A binder to a protein's β-strands has to cover nonpolar groups while finding partners for nearby charged and polar side chains, which are costly to take out of water. Here a 113-residue nanobody (VHH) faced that problem on a polyketide cyclase from Bacillus. All structures were modelled, and all effects on binding were predicted from those models rather than measured.

Target sequence: MWKYEYTAISDAAPEEIWKYYQHPESWKQWDAGITSASLKGPFQNETEGALLLRGNTVPFWLEHVEKHQSFSVISHLPNTNVKMEFYHVLQKRQEGLNITHGVVLEGAEAKKWGEKIGQELSKDIPESVNCLVRLCKGMLK

Starting nanobody: QVQLQESGGGLVQPGGSLRLSCAASGTISSRSSMGWYRQAPGKERELVASIYHFGKITYAESVEGRFTISRDNVKNTLYLQMNSLKPEDTAMYYCRDYRSDSWGQGTQVTVSS

Folding the sequences together gives this model.
């Protein structure tokens, strides 16, 4: 297993962040690794879609879709048995809304591939969170 | 596929504690994410807590700091430790296995005021 995540705190309501999550055509606005994304159905568990990620078309499906709380994009690293999960979690805390984005690689070769390409997979994660914080800035504290 | 059986519900006074168990059987995978949900009469089912297959844990705001989700992969059992129970926690509690999208039949928790 190889894993990376980043968390920032926002004064936004979960609903405001969720508007960006539930519209895959808008993911490129806050995730610089994504050129385009589309779904073949509603934003819910098991719905399939496709990403254009770093020049590659990557099929995916959704898991852990819980309205205003979480969703995950599940795919496979091409030409490997490595499963990729990009998770997104919103957690209300006393100090504000925690926004966490992360990536996990799993499979027999996950550690090897994590060492090889993990930094490239994860390099845009901190800015993806910070971008959402800025996009929703100005909500009541 | 996966069969889930909840236990440990009951009647408890406000401020009390309960520990729910969810035993998984059938075609079992220790790599599945799992969660606890609850449904009060006349309300929609809501997520209470979840545990991802890679160990990340999330809680609904209403239970944060009072409830603890955990799992025993050897026994294939999911737990929910519920402390500082309130009348608002009264509901049928369900265990879910995300990979198979399986649900248990539920265990009733009643917090009498």
């Amino acid at each position: 297993m190889w894993k990376y995540e980043y968390t920032a705190i926002s004064d936004a309501a979960p609903e405001e962040i969720w508007k960006y999550y539930q519209h895959p055509e808008s993911w490129k606005q806050w995730d610089a690794g994504i050129t385009s994304a589309s779904l073949k159905g509603p934003f819910q568990n098991e719905t399939e879609g496709a990403l254009l990620l770093r020049g590659n078309t990557v099929p995916f499906w959704l898991e852990h879709v819980e309205k205003h709380q979480s969703f995950s994009v599940i795919s496979h690293l091409p030409n490997t048995n490595v499963k990729m999960e990009f998770y997104h979690v919103l957690q209300k805390r006393q100090e504000g809304l925690n926004i966490t984005h992360g990536v996990v690689l799993e499979g027999a070769e996950a550690k090897k591939w994590g060492e090889k390409i993990g930094q490239e997979l994860s390099k845009d994660i901190p800015e993806s969170v910070n971008c959402l914080v800025r996009l929703c800035k100005g909500m009541l504290k | 596929q996966v069969q889930l059986q909840e236990s440990g519900g009951g009647l408890v006074q406000p401020g009390g504690s309960l520990r729910l168990s969810c035993a998984a059987s059938g075609t079992i995978s220790s790599r599945s994410s799992m969660g606890w949900y609850r449904q009060a009469p006349g309300k929609e089912r809501e997520l209470v807590a979840s545990i991802y297959h890679f160990g990340k844990i999330t809680y609904a705001e209403s239970v944060e700091g009072r409830f603890t989700i955990s799992r025993d992969n050897v026994k294939n059992t999911l737990y929910l430790q519920m402390n500082s129970l309130k009348p608002e926690d009264t509901a049928m509690y369900y265990c879910r296995d995300y990979r198979s999208d399986s649900w248990g039949q539920g265990t009733q928790v009643t917090v009498s005021s």

Numbering is sequential along each chain, rather than following an antibody scheme. Every change was made in the nanobody and compared with the parent sequence, the highest-ranked design up to that point.

## Trial 1: F54->I

F54, in CDR2, lay against target M1, Y87 and V104. Isoleucine was computed to be highly unfavorable, and no reliable binding mode emerged. Hydrophobicity alone apparently could not replace the flat ring.

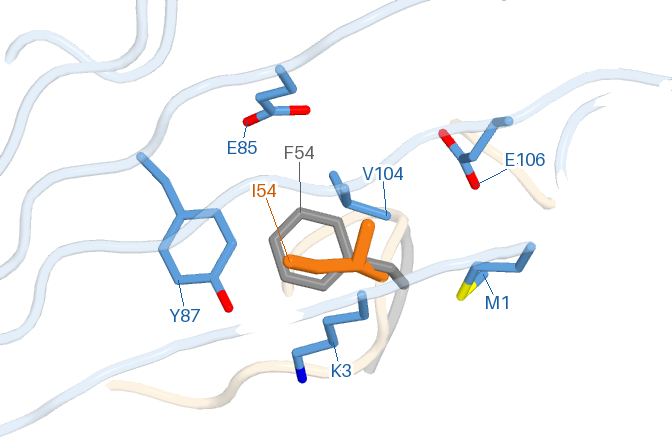
F54->I overlaid on the parent's pose near target M1, Y87 and V104, with the old side chain gray, the new one orange and target residues blue. Each close-up shows one of several predicted models, with close polar atoms joined by dashes; some don't hold up in repeat predictions, and the text doesn't count them.

## Trial 2: F54->P

Proline replaced the same ring on target M1, Y87 and V104. The variant ranked far lower and could not be placed with confidence. Proline has little reach and restricts the backbone, and either could have mattered.

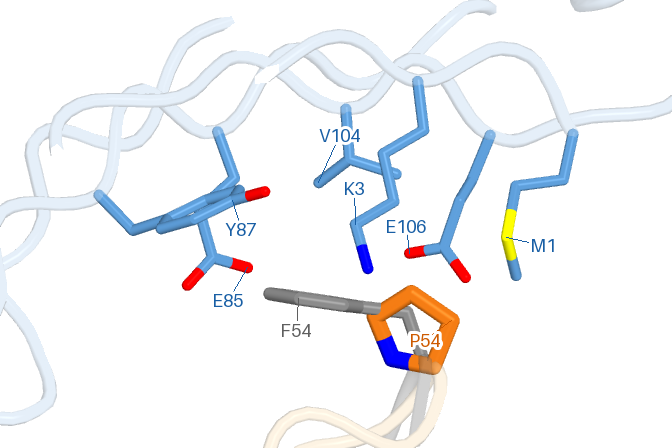
F54->P superimposed on the parent's pose beside target Y87 and V104.

## Trial 3: S33->D and F54->R

S33, in CDR1, hydrogen-bonded to target H64, while F54 covered target M1, Y87 and V104. Together the changes were expected to hurt badly, and the complex became uncertain. Putting charge on a nonpolar patch may have been costly, but neither change was tested alone.

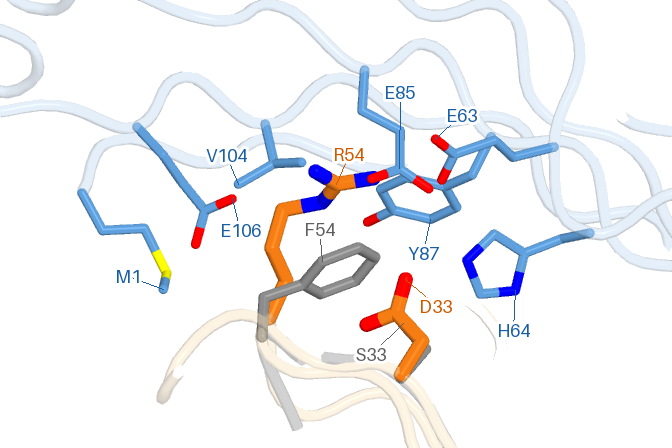
S33->D and F54->R laid onto the parent's pose near target H64, Y87 and V104.

## Trial 4: R96->I

R96, in CDR3, formed a salt bridge with target E66. With isoleucine the design ranked much lower and had no dependable pose. The acidic side chain probably needed its positive partner.

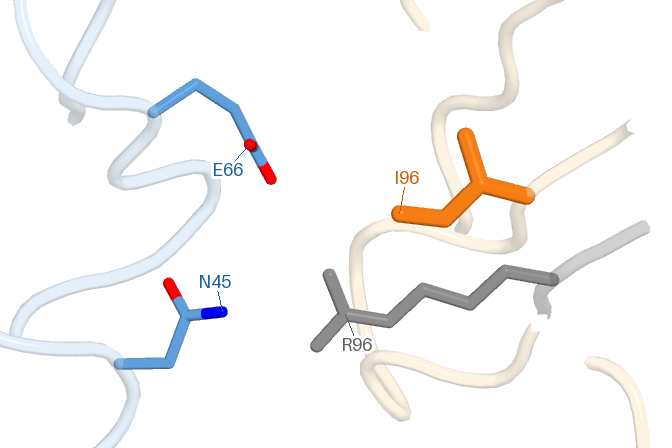
R96->I near target N45 and E66.

## Trial 5: Y59->S

Y59, in CDR2, only grazed target Q91. Serine was expected to help and entered the parent sequence. It merely brushed target Q91 and R93, although the nanobody's framework E64 now packed against R93. These contacts did not clearly explain the gain.

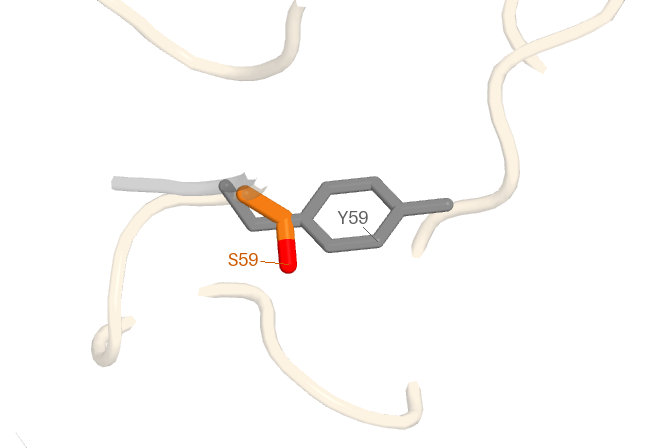
Y59->S, with no target residue close enough to be drawn.

## Trial 6: Y98->L

Y98, in CDR3, rested on target H64. Leucine was computed to be favorable and was carried forward. It lay against target E66 instead. Nanobody H53 moved onto target H64, and nanobody Y52 gained packing and a hydrogen bond with target S70. Meanwhile, nanobody Y37 lost target E66, and nanobody F54 lost target M1. The smaller side chain may have let CDR2 settle more closely.

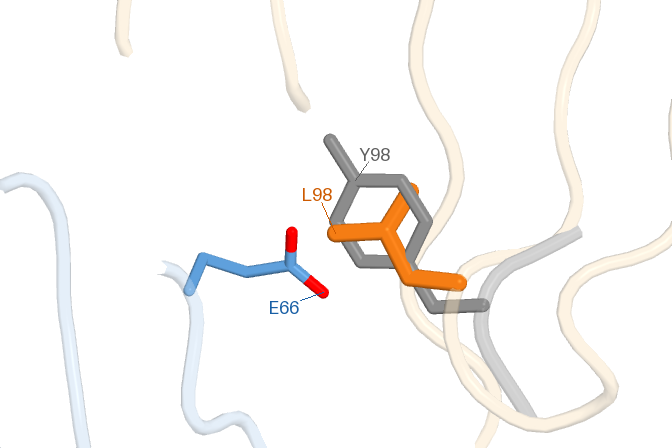
Y98->L beside target E66, with the earlier nanobody laid onto the new pose.

## Trial 7: H53->S

H53, in CDR2, touched target H64 and hydrogen-bonded to target E85 and E106. The serine variant ranked lower. Of those contacts it kept only the bond to E106. Nanobody Y37 regained target E66, but nanobody R31 lost its salt bridge to E106 and nanobody Y52 left target S70. Serine was probably too short to span histidine's partners.

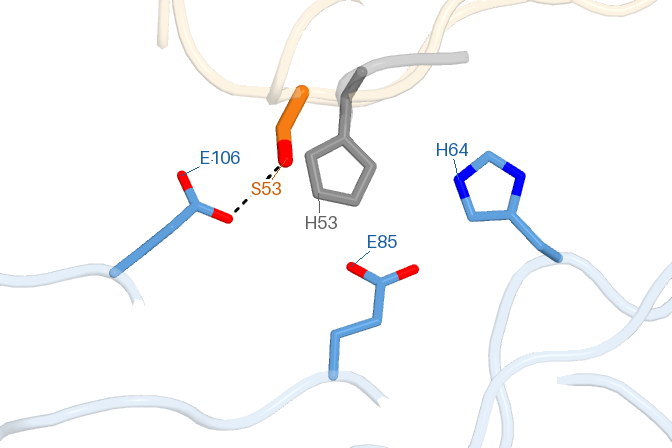
H53->S among target H64, E85 and E106.

## Trial 8: R31->I

R31, in CDR1, made salt bridges with target E63, E85 and E106, despite the like charge of target K83 nearby. Isoleucine was expected to hurt severely. It found no stable contact, and nanobody H53 lost its packing on target H64. This acidic cluster seemed to call for a long, positive side chain.

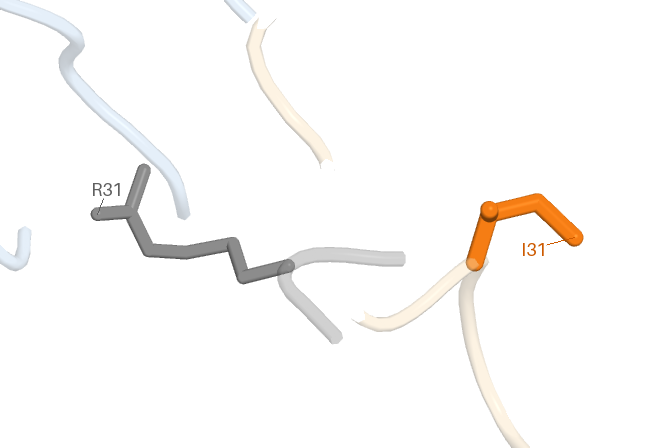
R31->I with the parent laid onto the new pose and no target residue near enough to draw.

## Trial 9: K56->L and T58->I

In CDR2, K56 formed a salt bridge with target E5, lay along target V89 and T100, and hydrogen-bonded to T100. T58 touched target Q91. The double change ranked higher and became the parent sequence.

L56 gave up the polar bonds but stayed on V89 and T100. I58 covered target Q69, V89 and Q91, and nanobody Y52 gained a hydrogen bond to Q69. Better nonpolar coverage of V89 plausibly outweighed the lost salt bridge, though the credit could not be divided between the changes.

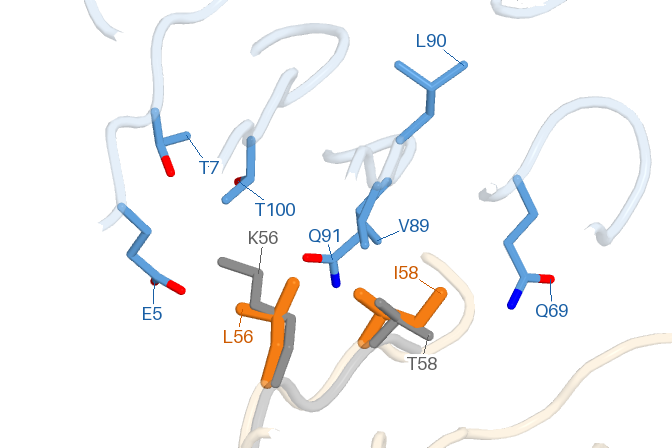
K56->L and T58->I around target E5, Q69, V89, Q91 and T100.

## Trial 10: I57->N

I57, in CDR2, had only marginal contact with target Q91. Asparagine was computed to be roughly neutral and was not kept. It was similarly peripheral, and a new hydrogen bond from nanobody S50 to target Q69 brought no evident gain.

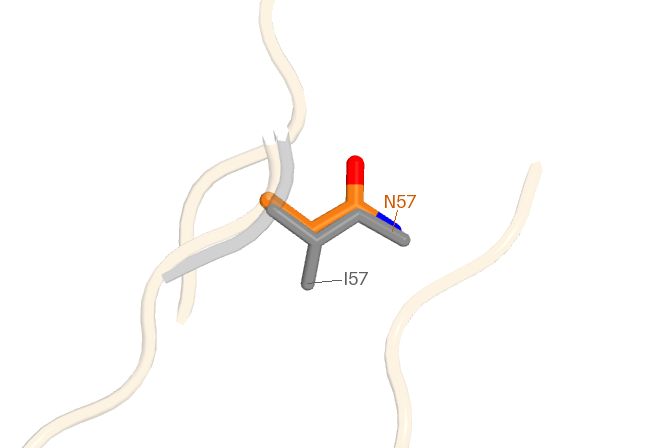
I57->N, with no target residue within drawing range.

## Trial 11: I58->F

I58 sat against target Q69, V89 and Q91. Phenylalanine ranked far below the parent sequence. The ring kept both glutamines but lost V89, suggesting that a compact, branched side chain fitted this spot better.

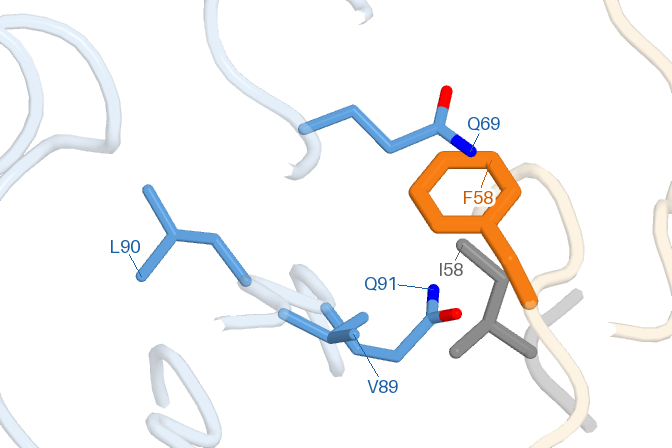
I58->F next to target Q69, V89 and Q91.

## Trial 12: R31->L

R31 bridged target E63, E85 and E106 and also lay against target K83. Leucine was computed to be unfavorable. Like isoleucine, it made no lasting contact, again pointing to the value of arginine's charge and reach.

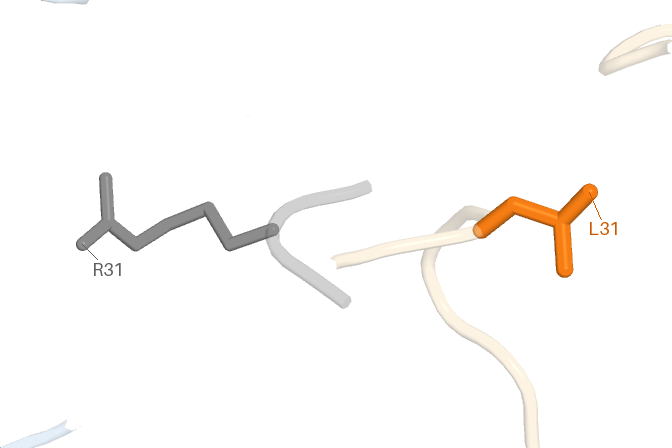
R31->L with the parent superimposed on the new pose and no target residue close enough to show.

## Trial 13: F54->W

By now F54 covered target E85, Y87, V89 and V104, and its backbone hydrogen-bonded to target K3. Tryptophan ranked about level, so phenylalanine stayed. W54 kept these contacts except V89 and added target H64, while nanobody L56 lost target T100. A larger aromatic ring could apparently do the same job.

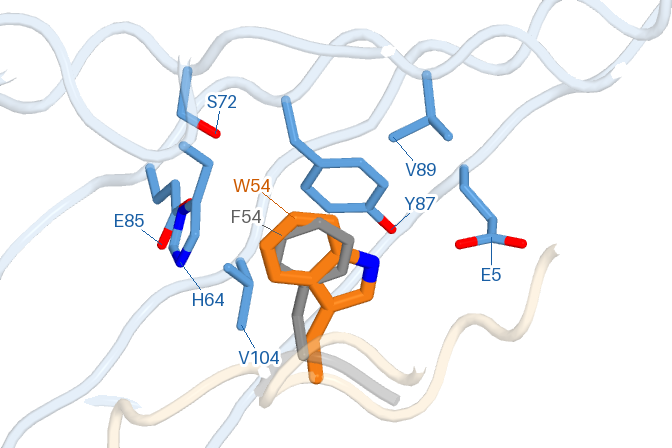
F54->W among target H64, E85, Y87, V89 and V104.

## Trial 14: S59->E

S59 hydrogen-bonded to target Q91 through its own backbone. Glutamate was expected to make little difference and was not adopted. The bond persisted, probably because it needed no particular side chain, although nanobody I58 lost target V89.

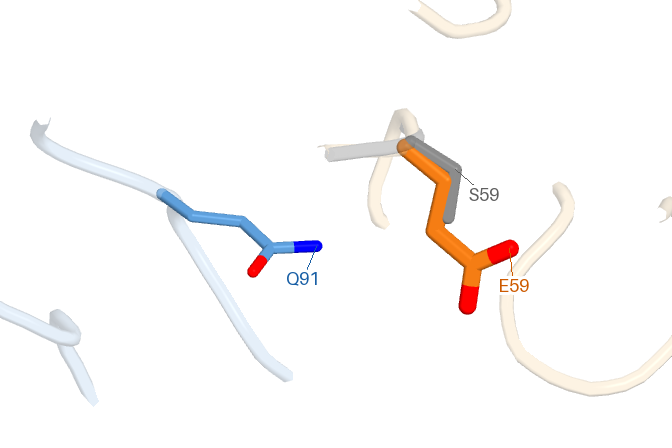
S59->E beside target Q91.

## Trial 15: Y52->L and S59->R

Y52, in CDR2, lay against target H64, S70 and V89 and hydrogen-bonded to target Q69 and S70. S59 held its backbone bond to target Q91. The pair was computed to be strongly unfavorable, leaving no trustworthy pose. Losing tyrosine's ring and hydroxyl was a plausible cause, but R59 may have contributed.

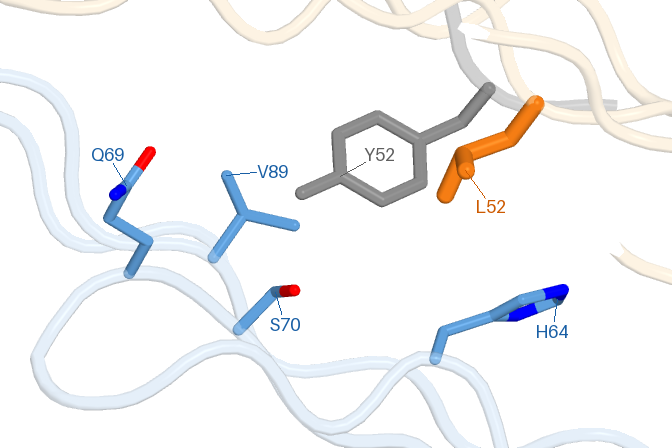
Y52->L near target H64, Q69, S70 and V89.

## Trial 16: I58->R and S59->Q

I58 covered target Q69, V89 and Q91, and the S59 backbone bonded to Q91. This combination ranked much lower. Q59 kept that bond. R58 left Q91 but still touched Q69 and V89, and it hydrogen-bonded to Q69 and the target L90 backbone. Nanobody Y52 lost its own bond to Q69. A charge beside V89 may have cost more than the new bonds repaid, though the changes were not separated.

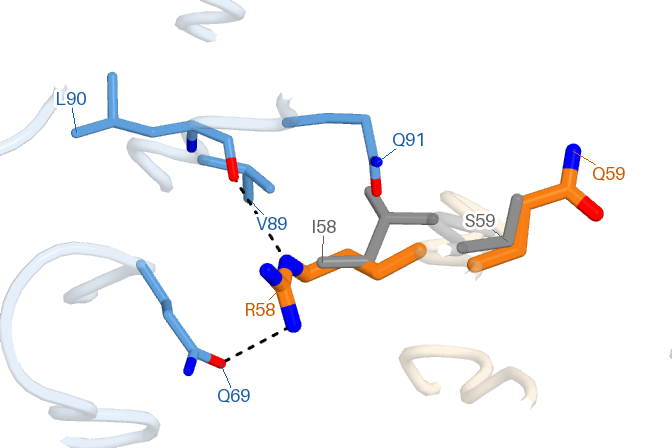
I58->R and S59->Q by target Q69, V89, L90 and Q91.

## Trial 17: Y52->R

Y52 linked target H64, Q69, S70 and V89. Arginine was expected to hurt considerably. It hydrogen-bonded to H64 and S70 and still packed against H64, but lost Q69 and V89. Nanobody H53 lost its bond to target E85, and nanobody F54 lost target K3 and V89. The tyrosine ring probably helped seat the whole loop.

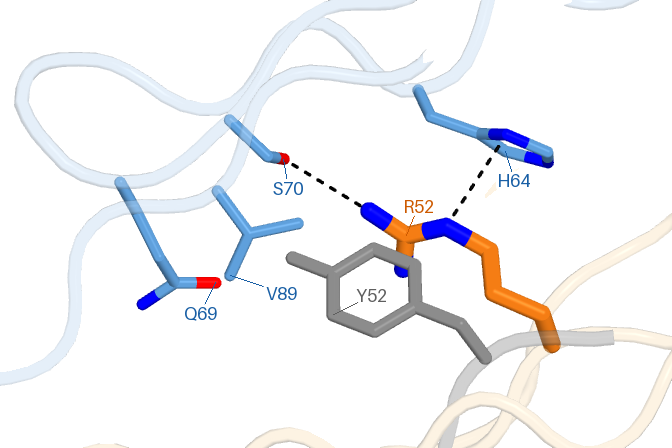
Y52->R facing target H64, Q69, S70 and V89.

## Trial 18: F54->L

F54 rested on target E85, Y87, V89 and V104, with its backbone bonded to target K3. Leucine ranked far lower and gave no convincing complex. As with isoleucine, an aliphatic side chain seemed unable to stand in for an aromatic face.

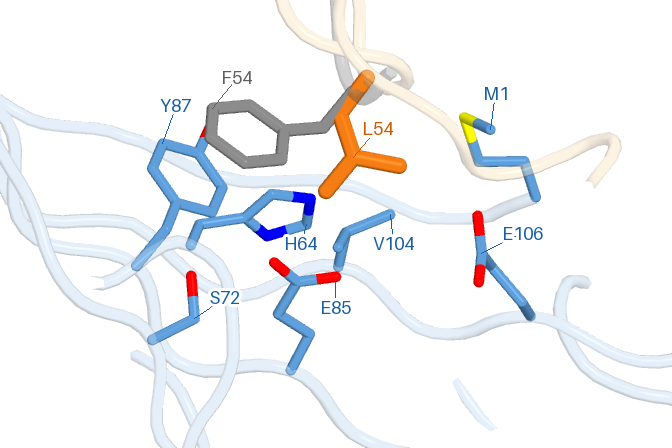
F54->L overlaid on the parent's pose near target E85, Y87 and V104.

## The final design

The best design came from trial 9 and carried Y59->S, Y98->L, K56->L and T58->I. It ranked far above the starting nanobody, with a confidently modelled interface.

Final sequence: QVQLQESGGGLVQPGGSLRLSCAASGTISSRSSMGWYRQAPGKERELVASIYHFGLIISAESVEGRFTISRDNVKNTLYLQMNSLKPEDTAMYYCRDLRSDSWGQGTQVTVSS

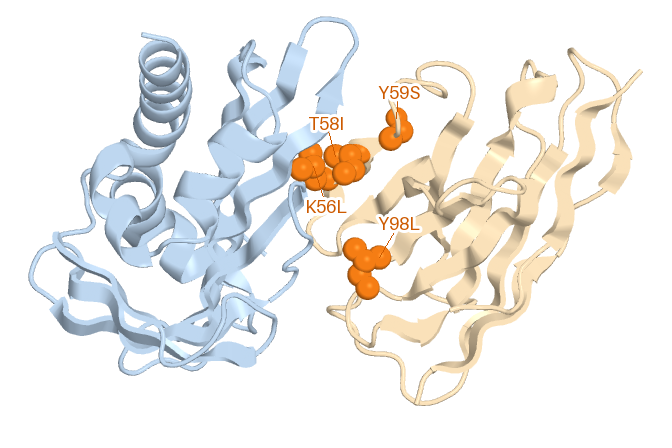
The final complex, with the target pale blue, the nanobody pale orange and side chains that differ from the start as orange spheres.

## What the target wants

The predictions favored a nonpolar CDR2 core flanked by polar anchors. Nanobody position 54 needed an aromatic ring, phenylalanine or tryptophan, over target Y87 and V104. Nanobody Y52 supplied both packing and hydrogen bonds around target H64, Q69 and S70. Leucine at 56 and isoleucine at 58 were favored as a pair over target V89, and leucine was preferred to tyrosine at 98, beside target E66.

The target's acidic residues were best met by nanobody R31 (facing E63, E85 and E106), H53 (facing E85 and E106) and R96 (facing E66). Nanobody positions 57 and 59 were more forgiving, although serine outranked tyrosine at 59.

The models argued against aliphatic replacements for those arginines or F54, serine at 53, arginine at 52 and phenylalanine at 58. New hydrogen bonds were no assurance of stronger predicted binding when packing was lost to make them.